User: The target is NADH pyrophosphatase, or possibly one domain of it: MSESERDAAWEVLESVTEYETGWYTGGYDLVEQPDGSTKRYYWADLAPAAVVVASTGEEVLFVEQYRPAIGQTHLELPAGIVEAGESFSEAGARELREETGFGADCVSLLQRMWVATGAMRHERGIVFAEGLSPVEQELDDNEFLLVKPIPVEEALARARTEPTNDATLEGLLLAREEGLL
The starting design is a 69-residue minibinder: MSIREEIERFLREMRAAVGAAKDDTEFIRAYIEGKNAFLLFKRSGFKDDELEARFLAAAERFREAWGRR

This is the structural model for those sequences.
């Protein structure tokens, strides 16, 4: 098999959407594999999300949030969907304001990545936010989360022992590796 | 302590922190505690438009004091 044949994209014979929600879609591609056989490759297609490591220098802002899909309350970093026309940093700044009531002087992208690539079309951007200050926030009935400031030196230990998601561990580890925590 | 009494306590604490917080961490923490208390109040189903307006005004004064630091 030539190098160019090995690198070639596989042919998608059919794309089928099996369900749609107001939030994401799911389905499969019928794909011709290199040996000529065919197989359904299932996927879920979700909008990109920004995840925010927000630091006061001494503490990291977490949110405590019930996750109905899991049936548990999680301790997680603030996060949300990237809207049309936003960068990851812009979405992260907006989500930080919406979920915590804080703005940041600087929001920088640490890393982009794909999530669960065996089954999902979902991109994540981890951003770091600093220079935090309180800003006006609409406190209404559509947000059921609490803000939890946790000392930097305890943040990773708390995330490793309490119910949380992969993005929270990734964000904390990336920020630590960059020397930002 | 009733929900109303708890929120009025946090309103007093927020105002006191404006003049007394020793550093940015203490200031930010006081703000977060007040906001969390208010969110818990809202989740309880207790309705009090006057108390809500007082909270929003206290939060605004808190943000203004922050801007002067």
């Amino acid at each position: 098999m030539s190098e160019s044949e090995r690198d070639a994209a596989w042919e998608v014979l059919e794309s089928v959407t099996e369900y749609e929600t107001g939030w994401y879609t799911g389905g499969y591609d019928l794909v011709e594999q290199p040996d000529g056989s065919t197989k359904r490759y299932y996927w879920a297609d979700l909008a990109p999300a920004a995840v925010v490591v927000a630091s006061t220098g001494e503490e990291v802002l977490f949110v405590e949030q019930y996750r109905p899909a899991i049936g548990q309350t999680h301790l997680e970093l603030p996060a949300g969907i990237v809207e049309a026309g936003e960068s990851f940093s812009e979405a992260g700044a907006r989500e930080l304001r919406e979920e915590t009531g804080f703005g940041a002087d600087c929001v920088s992208l640490l890393q982009r990545m794909w999530v669960a690539t065996g089954a999902m079309r979902h991109e994540r951007g981890i951003v770091f936010a600093e220079g935090l200050s309180p800003v006006e926030q609409e406190l209404d009935d559509n947000e059921f989360l609490l803000v939890k400031p946790i000392p930097v030196e305890e943040a990773l230990a708390r995330a490793r022992t309490e119910p949380t998601n992969d993005a929270t561990l990734e964000g904390l580890l990336l920020a630590r590796e960059e020397g930002l925590l | 302590m009733s929900i109303r009494e708890e929120i009025e306590r946090f309103l007093r604490e927020m105002r006191a922190a404006v003049g007394a917080a020793k550093d940015d961490t203490e200031f930010i923490r006081a703000y977060i505690e007040g906001k969390n208390a208010f969110l818990l109040f809202k989740r309880s189903g207790f309705k009090d438009d006057e108390l809500e307006a007082r909270f929003l005004a206290a939060a605004e004064r808190f943000r203004e004091a922050w801007g002067r630091r």
How does it sit on the target?

Model: Mostly by its second helix. There, binder Ile28, Tyr31 and Ile32 gather around the target's Phe102, with Tyr31 also reaching target Pro134 and Ile32 reaching target Val147 and Pro149. Binder Thr25 hydrogen-bonds to target Glu58, and binder Arg29 forms a salt bridge with target Glu59. Further along, binder Lys35 hydrogen-bonds to target Gln137, and binder Asn36 to the backbone of target Val147. The third helix adds Phe55, Arg63 and Trp66 along the target stretch from Ser133 to Leu139.

Every structure and outcome here is a computed prediction, and none is a laboratory measurement.

User: The first step puts asparagine in place of the binder's Asp23. What happens?

Model: It scores level with the starting design, which remains the incumbent, meaning the best design so far. Neither side chain at this loop position holds a steady contact with the target, so the charge seems to matter little in this pose. Binder Phe55 leaves target Leu139 at no evident cost.

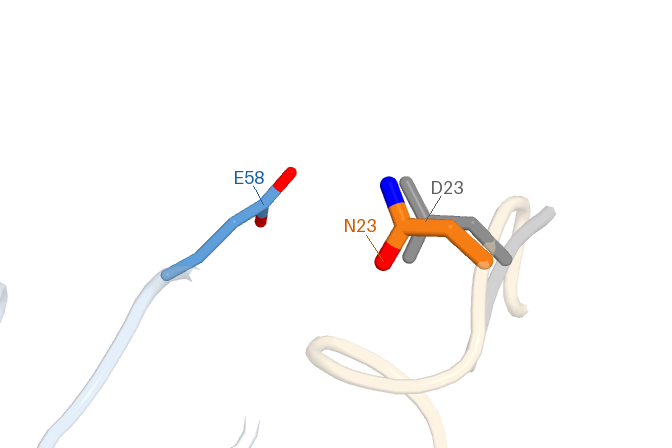
Asparagine in place of Asp23 near target Glu58, with the old side chain gray, the new one orange and the target's residues blue. The close-ups each come from a single predicted structure, whose polar contacts are dashed; the text counts only contacts that most of the models share.

User: What about phenylalanine in place of Arg29?

Model: That mutation is expected to reduce affinity, and it is dropped. Arginine on the second helix pairs with target Glu59, whereas the phenylalanine variant yields no reliable bound structure. An uncharged ring cannot form that salt bridge, which is a plausible cause.

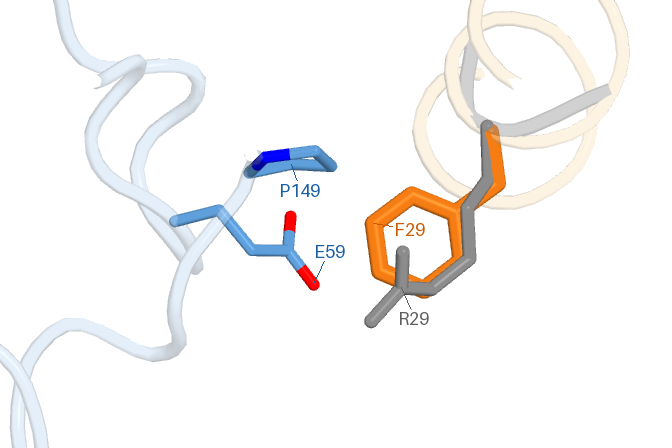
Phenylalanine in place of Arg29, with target Glu59 and Pro149.

User: And asparagine in place of Ile28?

Model: Computed binding goes down, so isoleucine stays. It rests against target Thr56 and Phe102, while asparagine keeps only Phe102. A polar amide is probably a poor partner for that aromatic surface, and a new contact between binder Lys35 and target Val147 does not make up the difference.

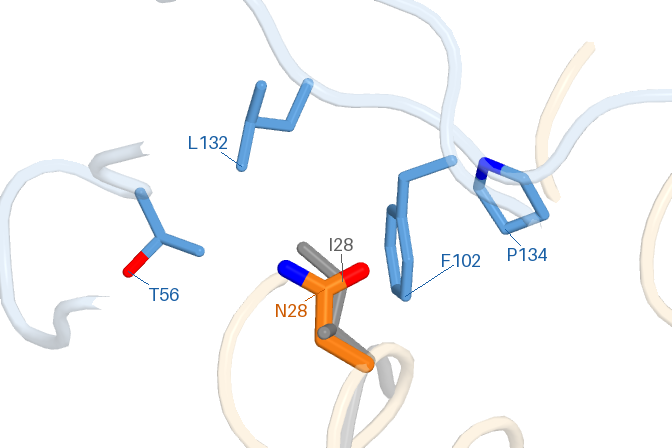
Asparagine in place of Ile28, with target Thr56, Phe102, Leu132 and Pro134.

User: How does tyrosine in place of Arg29 fare?

Model: It scores below the incumbent and is set aside. As with phenylalanine, the prediction cannot place the binder with confidence. Tyrosine's hydroxyl can hydrogen-bond but supplies no positive charge, so both results suggest that target Glu59 favors a basic partner over an aromatic one.

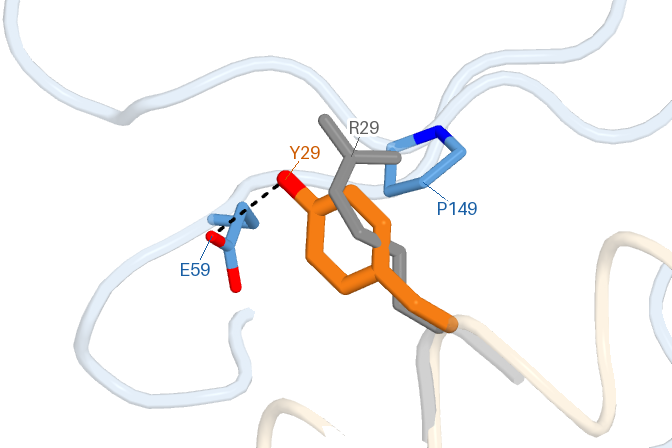
Tyrosine in place of Arg29, with target Glu59 and Pro149.

User: What does tryptophan in place of Ile32 do?

Model: It is expected to reduce affinity, so Ile32 is retained. Isoleucine nestles among target Phe102, Val147 and Pro149, and with tryptophan no dependable pose emerges. Both residues are hydrophobic, so size is the likely problem: the indole may be too large to let the helix settle.

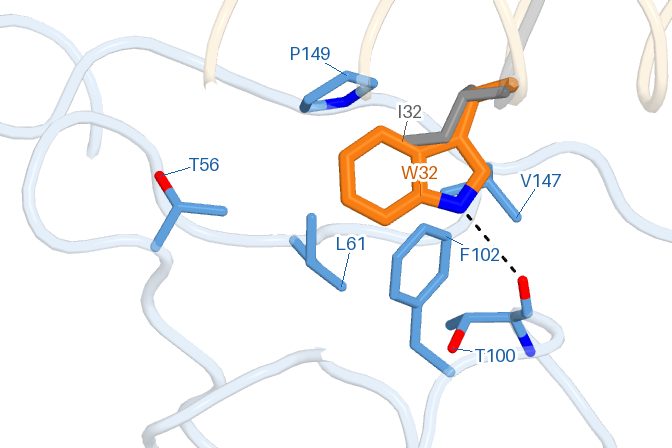
Tryptophan in place of Ile32, with target residues including Phe102, Val147 and Pro149.

User: Suppose serine goes in place of Thr25.

Model: Computed binding is essentially unchanged, and the incumbent stands. Threonine hydrogen-bonds to target Glu58, while serine only grazes Glu58 and Glu59. That bond appears to contribute little, at least when another small polar residue fills the position.

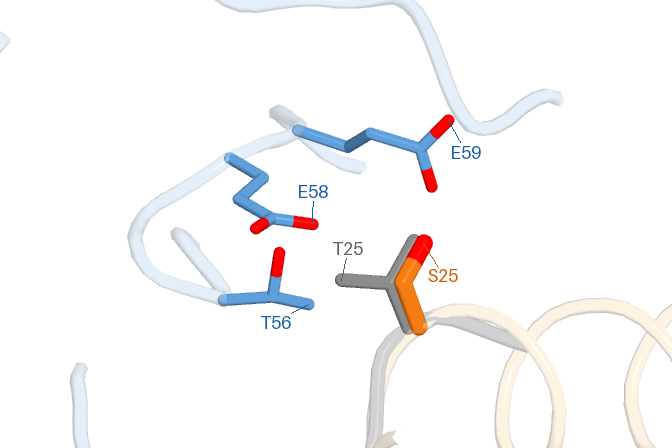
Serine in place of Thr25, with target Thr56, Glu58 and Glu59.

User: And valine in place of Ile32?

Model: The two score about equally, so isoleucine stays. Valine is one carbon smaller but meets the same target residues, Phe102, Val147 and Pro149. Elsewhere, binder Lys42 gains a salt bridge with target Asp140. Set beside tryptophan, this suggests that the patch suits a compact, branched hydrophobic side chain.

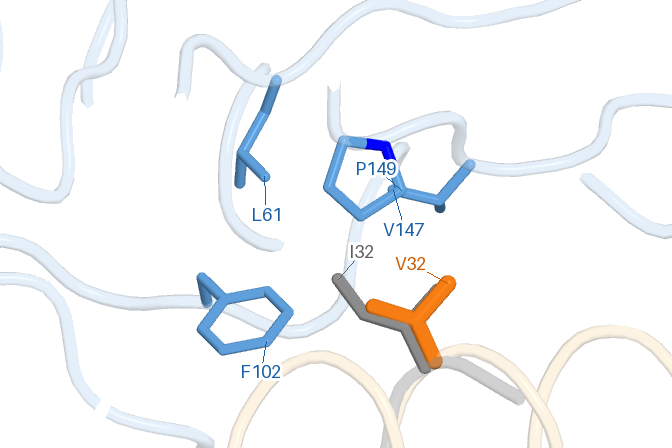
Valine in place of Ile32, with target Leu61, Phe102, Val147 and Pro149.

User: What comes of threonine in place of Tyr31?

Model: Computed binding goes down, and the mutation is discarded. Tyrosine spans target Phe102 and Pro134, but the shorter threonine reaches only Phe102. Aromatic faces stack well against proline rings, and losing that pairing probably contributes to the drop.

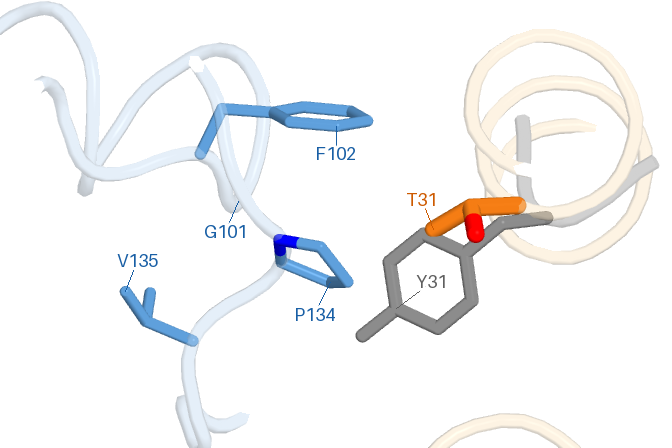
Threonine in place of Tyr31, with target Gly101, Phe102, Pro134 and Val135.

User: Does lysine in place of Asp49 change anything?

Model: It scores on a par with the incumbent and is not adopted. This position on the third helix has no lasting contact with the target as either residue, which likely explains why even a charge reversal goes unnoticed.

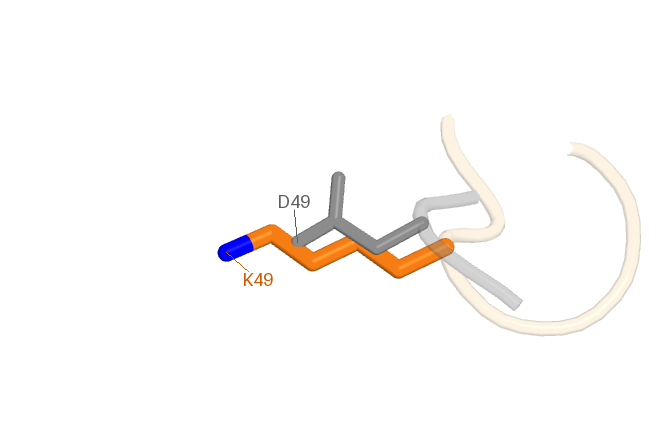
Lysine in place of Asp49, with no target residue close enough to be drawn.

User: How about glutamate in place of Arg63?

Model: This one is expected to reduce affinity, so arginine is kept. From the third helix, it lies along target Pro134, Val135 and Glu136. Glutamate gives up that packing and brings a negative charge close to Glu136, where repulsion is likely. Binder Arg43 gains a hydrogen bond to the backbone of target Phe144, which does not compensate.

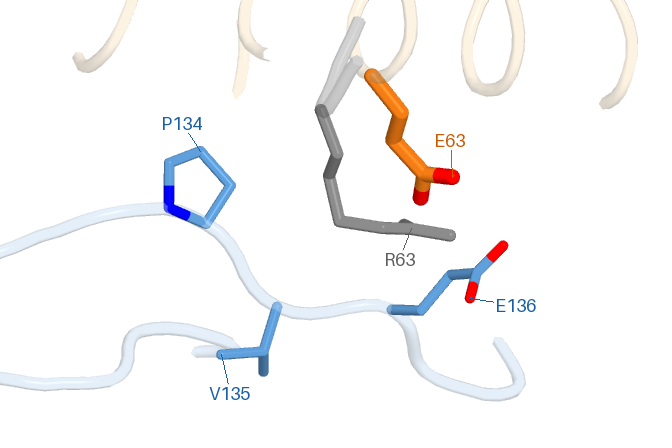
Glutamate in place of Arg63, with target Pro134, Val135 and Glu136.

User: What happens with lysine in place of Tyr31?

Model: The variant scores below the incumbent, and tyrosine remains. Lysine still reaches target Phe102 and Pro134, and adds a salt bridge with target Glu138.

Other contacts shift as well. Binder Ile28, Ile32 and Lys35 gain contacts with target Leu132, Leu61 and the Leu145 backbone, respectively, while binder Thr25, Phe55 and Arg63 lose theirs with target Glu58, Leu139 and Pro134. Since threonine also scores lower, the position seems to favor a broad ring, for which reach alone is no substitute.

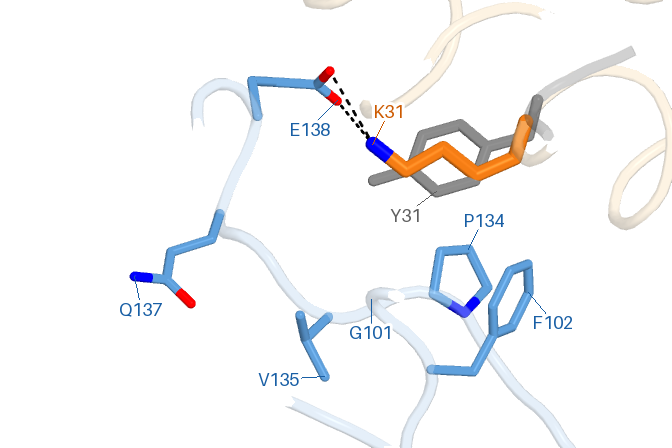
Lysine in place of Tyr31, with target residues including Phe102, Pro134 and Glu138.

User: And arginine in place of Met14?

Model: Computed binding goes up by a large margin, and this design becomes the incumbent. Methionine on the first helix has no steady target contact, and arginine merely brushes target Gln137 and Leu139, so its own contacts do not explain the gain.

The larger change is in the loop that follows. Binder Val18 now meets target Val135, binder Gly19 forms a backbone-to-backbone hydrogen bond with target Pro134, and binder Lys22 lies against target Asp105. Meanwhile, binder Phe55 leaves target Leu139, and binder Arg63 leaves target Pro134 and Val135. The mutation seems to favor a shifted pose in which the loop takes over from the third helix.

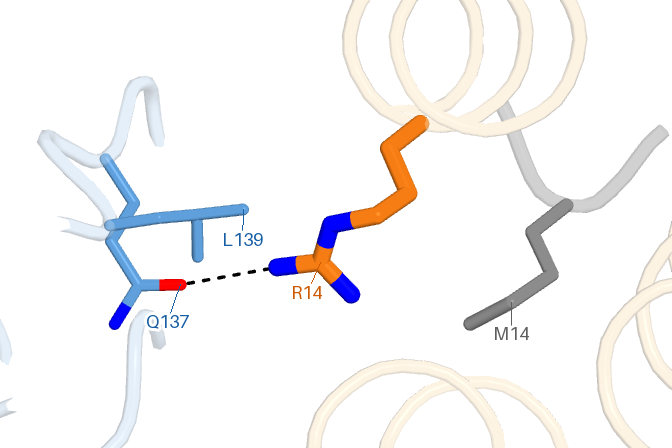
Arginine in place of Met14, with target Gln137 and Leu139 and the old binder laid onto the new pose.

User: With Arg14 carried forward, what does isoleucine in place of Ala21 do?

Model: It is expected to reduce affinity, so alanine stays. In the loop, alanine makes only glancing contact with target Leu132, and isoleucine extends that to Ser133 and Pro134 without packing firmly. Binder Lys35 also loses a hydrogen bond to the backbone of target Thr100. The contacts give no clear cause, though a bulky, branched residue may suit the loop's shape less well.

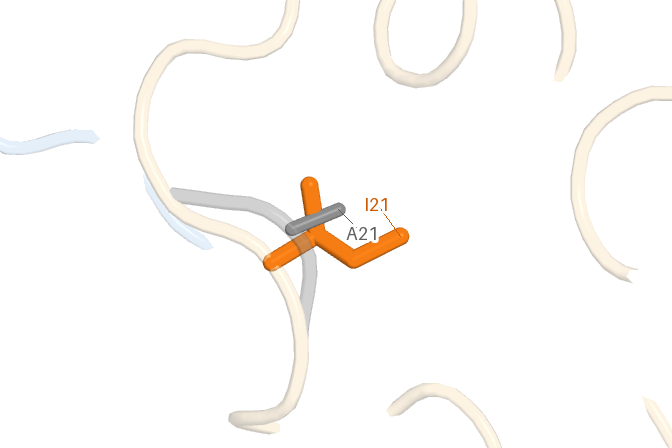
Isoleucine in place of Ala21, with no target residue close enough to be drawn.

User: What about phenylalanine in place of Val18?

Model: That mutation is expected to enhance affinity, and it joins Arg14 in a new incumbent. Valine touches only target Val135, whereas the ring covers Pro134, Val135 and Glu136. The broader packing apparently outweighs some losses: binder Phe27 leaves target Pro134, and binder Lys35 gives up target Leu139 and its bond to the Thr100 backbone.

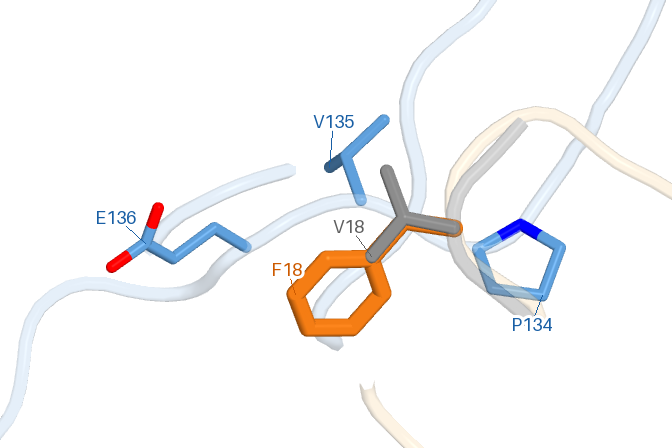
Phenylalanine in place of Val18, with target Pro134, Val135 and Glu136.

User: How does glutamate in place of Lys22 compare?

Model: Computed binding holds about steady, and lysine is kept. In the loop, lysine rests on target Gly131 and forms a salt bridge with target Asp105. Glutamate keeps the Gly131 contact but sets a like charge beside Asp105. The bridge may be worth little, or gains elsewhere may offset its loss: binder Arg14 and Lys35 both settle against target Leu139, and Lys35 regains its bond to the target's Thr100 backbone.

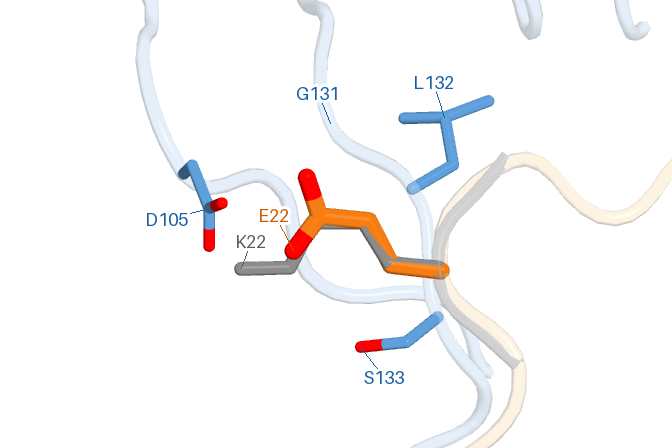
Glutamate in place of Lys22, with target Asp105, Gly131, Leu132 and Ser133.

User: And methionine in place of Phe18?

Model: It scores below the incumbent, so phenylalanine remains. Methionine meets the same target residues, Pro134, Val135 and Glu136, and binder Arg43 even gains contact with target Phe144. The contacts alone therefore do not explain the drop. A flat, rigid ring may cover this stretch better than either a flexible chain or a small valine.

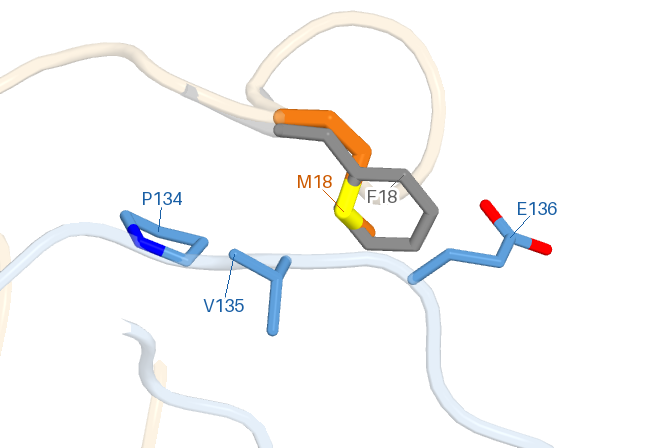
Methionine in place of Phe18, with target Pro134, Val135 and Glu136.

User: What happens with glycine in place of Asp23?

Model: Computed binding goes down, and the mutation is not kept. In the incumbent's pose, Asp23 is closely engaged. It sits against target Thr56 and Gly131 and hydrogen-bonds to the backbone of target Gly131 and Leu132, with its own backbone also bonding to Leu132.

Glycine loses these bonds and only skims Thr56 and Leu132, which probably loosens the loop. Binder Lys22 shifts from target Gly131 to Ser133, and new contacts from binder Ile28 to target Thr56 and binder Arg43 to the target's Phe144 backbone do not cover the loss.

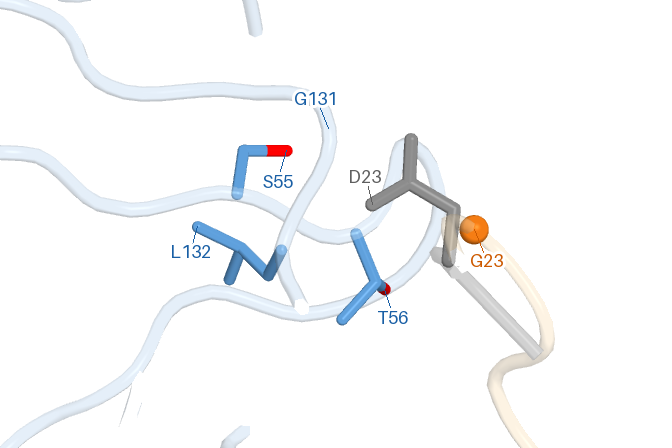
Glycine in place of Asp23, with target Ser55, Thr56, Gly131 and Leu132.

User: And leucine in place of Asp23?

Model: It is expected to reduce affinity, so aspartate stays. Leucine lies against target Pro134 and makes none of aspartate's hydrogen bonds, while binder Lys22 loses target Asp105 and Gly131. Binder Arg14, Phe27 and Ile28 gain contacts with target Gln137, Pro134 and Thr56, respectively, but these fall short.

Together with glycine, this suggests that the position needs a side chain able to hydrogen-bond to the target backbone. The earlier tie with asparagine comes from a pose in which this residue makes no steady contact, so it says little about the present one.

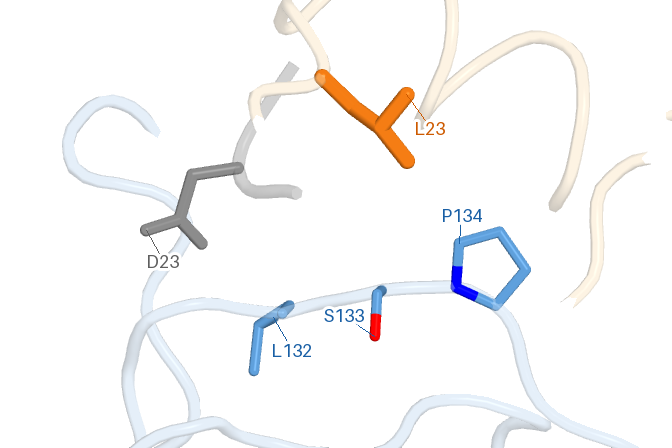
Leucine in place of Asp23, with target Leu132, Ser133 and Pro134 and the old binder laid onto the new pose.

User: Which design comes out best overall?

Model: The one with arginine in place of Met14 and phenylalanine in place of Val18. It scores far above the start, and its interface is predicted with confidence.

Its sequence is: MSIREEIERFLRERRAAFGAAKDDTEFIRAYIEGKNAFLLFKRSGFKDDELEARFLAAAERFREAWGRR

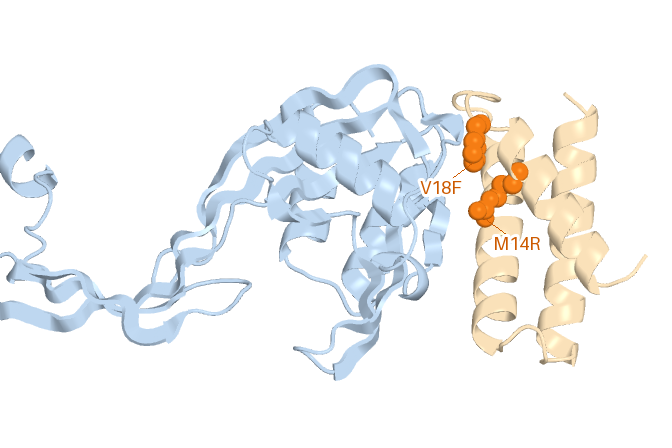
The whole final complex, with the target pale blue, the binder pale orange and the side chains that differ from the start as orange spheres.

User: So what does this target want from a binder?

Model: The predictions favor a helix centered on target Phe102, supported by a loop running along target Gly131 to Glu136. On the binder's helix, they favor a hydrophobic residue at 28, an aromatic ring at 31 spanning target Phe102 and Pro134, isoleucine or valine at 32, and arginine at 29 facing target Glu59. Binder Lys35, Asn36, Leu39 and Leu40 extend the interface, though no step tests them.

In the binder's loop, they favor phenylalanine at 18, a small residue at 21 and aspartate at 23, with backbone hydrogen bonds from Gly19 and Asp23 securing it to the target. Arginine at 14 brings the large predicted gain, apparently indirectly, since it holds no steady target contact in the final design. Binder positions 22, 25 and 49 tolerate the substitutions tried.

The predictions argue against aromatics at binder position 29, excess bulk at 21 or 32, a polar amide at 28, giving up the rings at 18 and 31, and removing the hydrogen-bonding side chain at 23. In the starting pose, they also disfavor an acid at 63, beside the target's Glu136.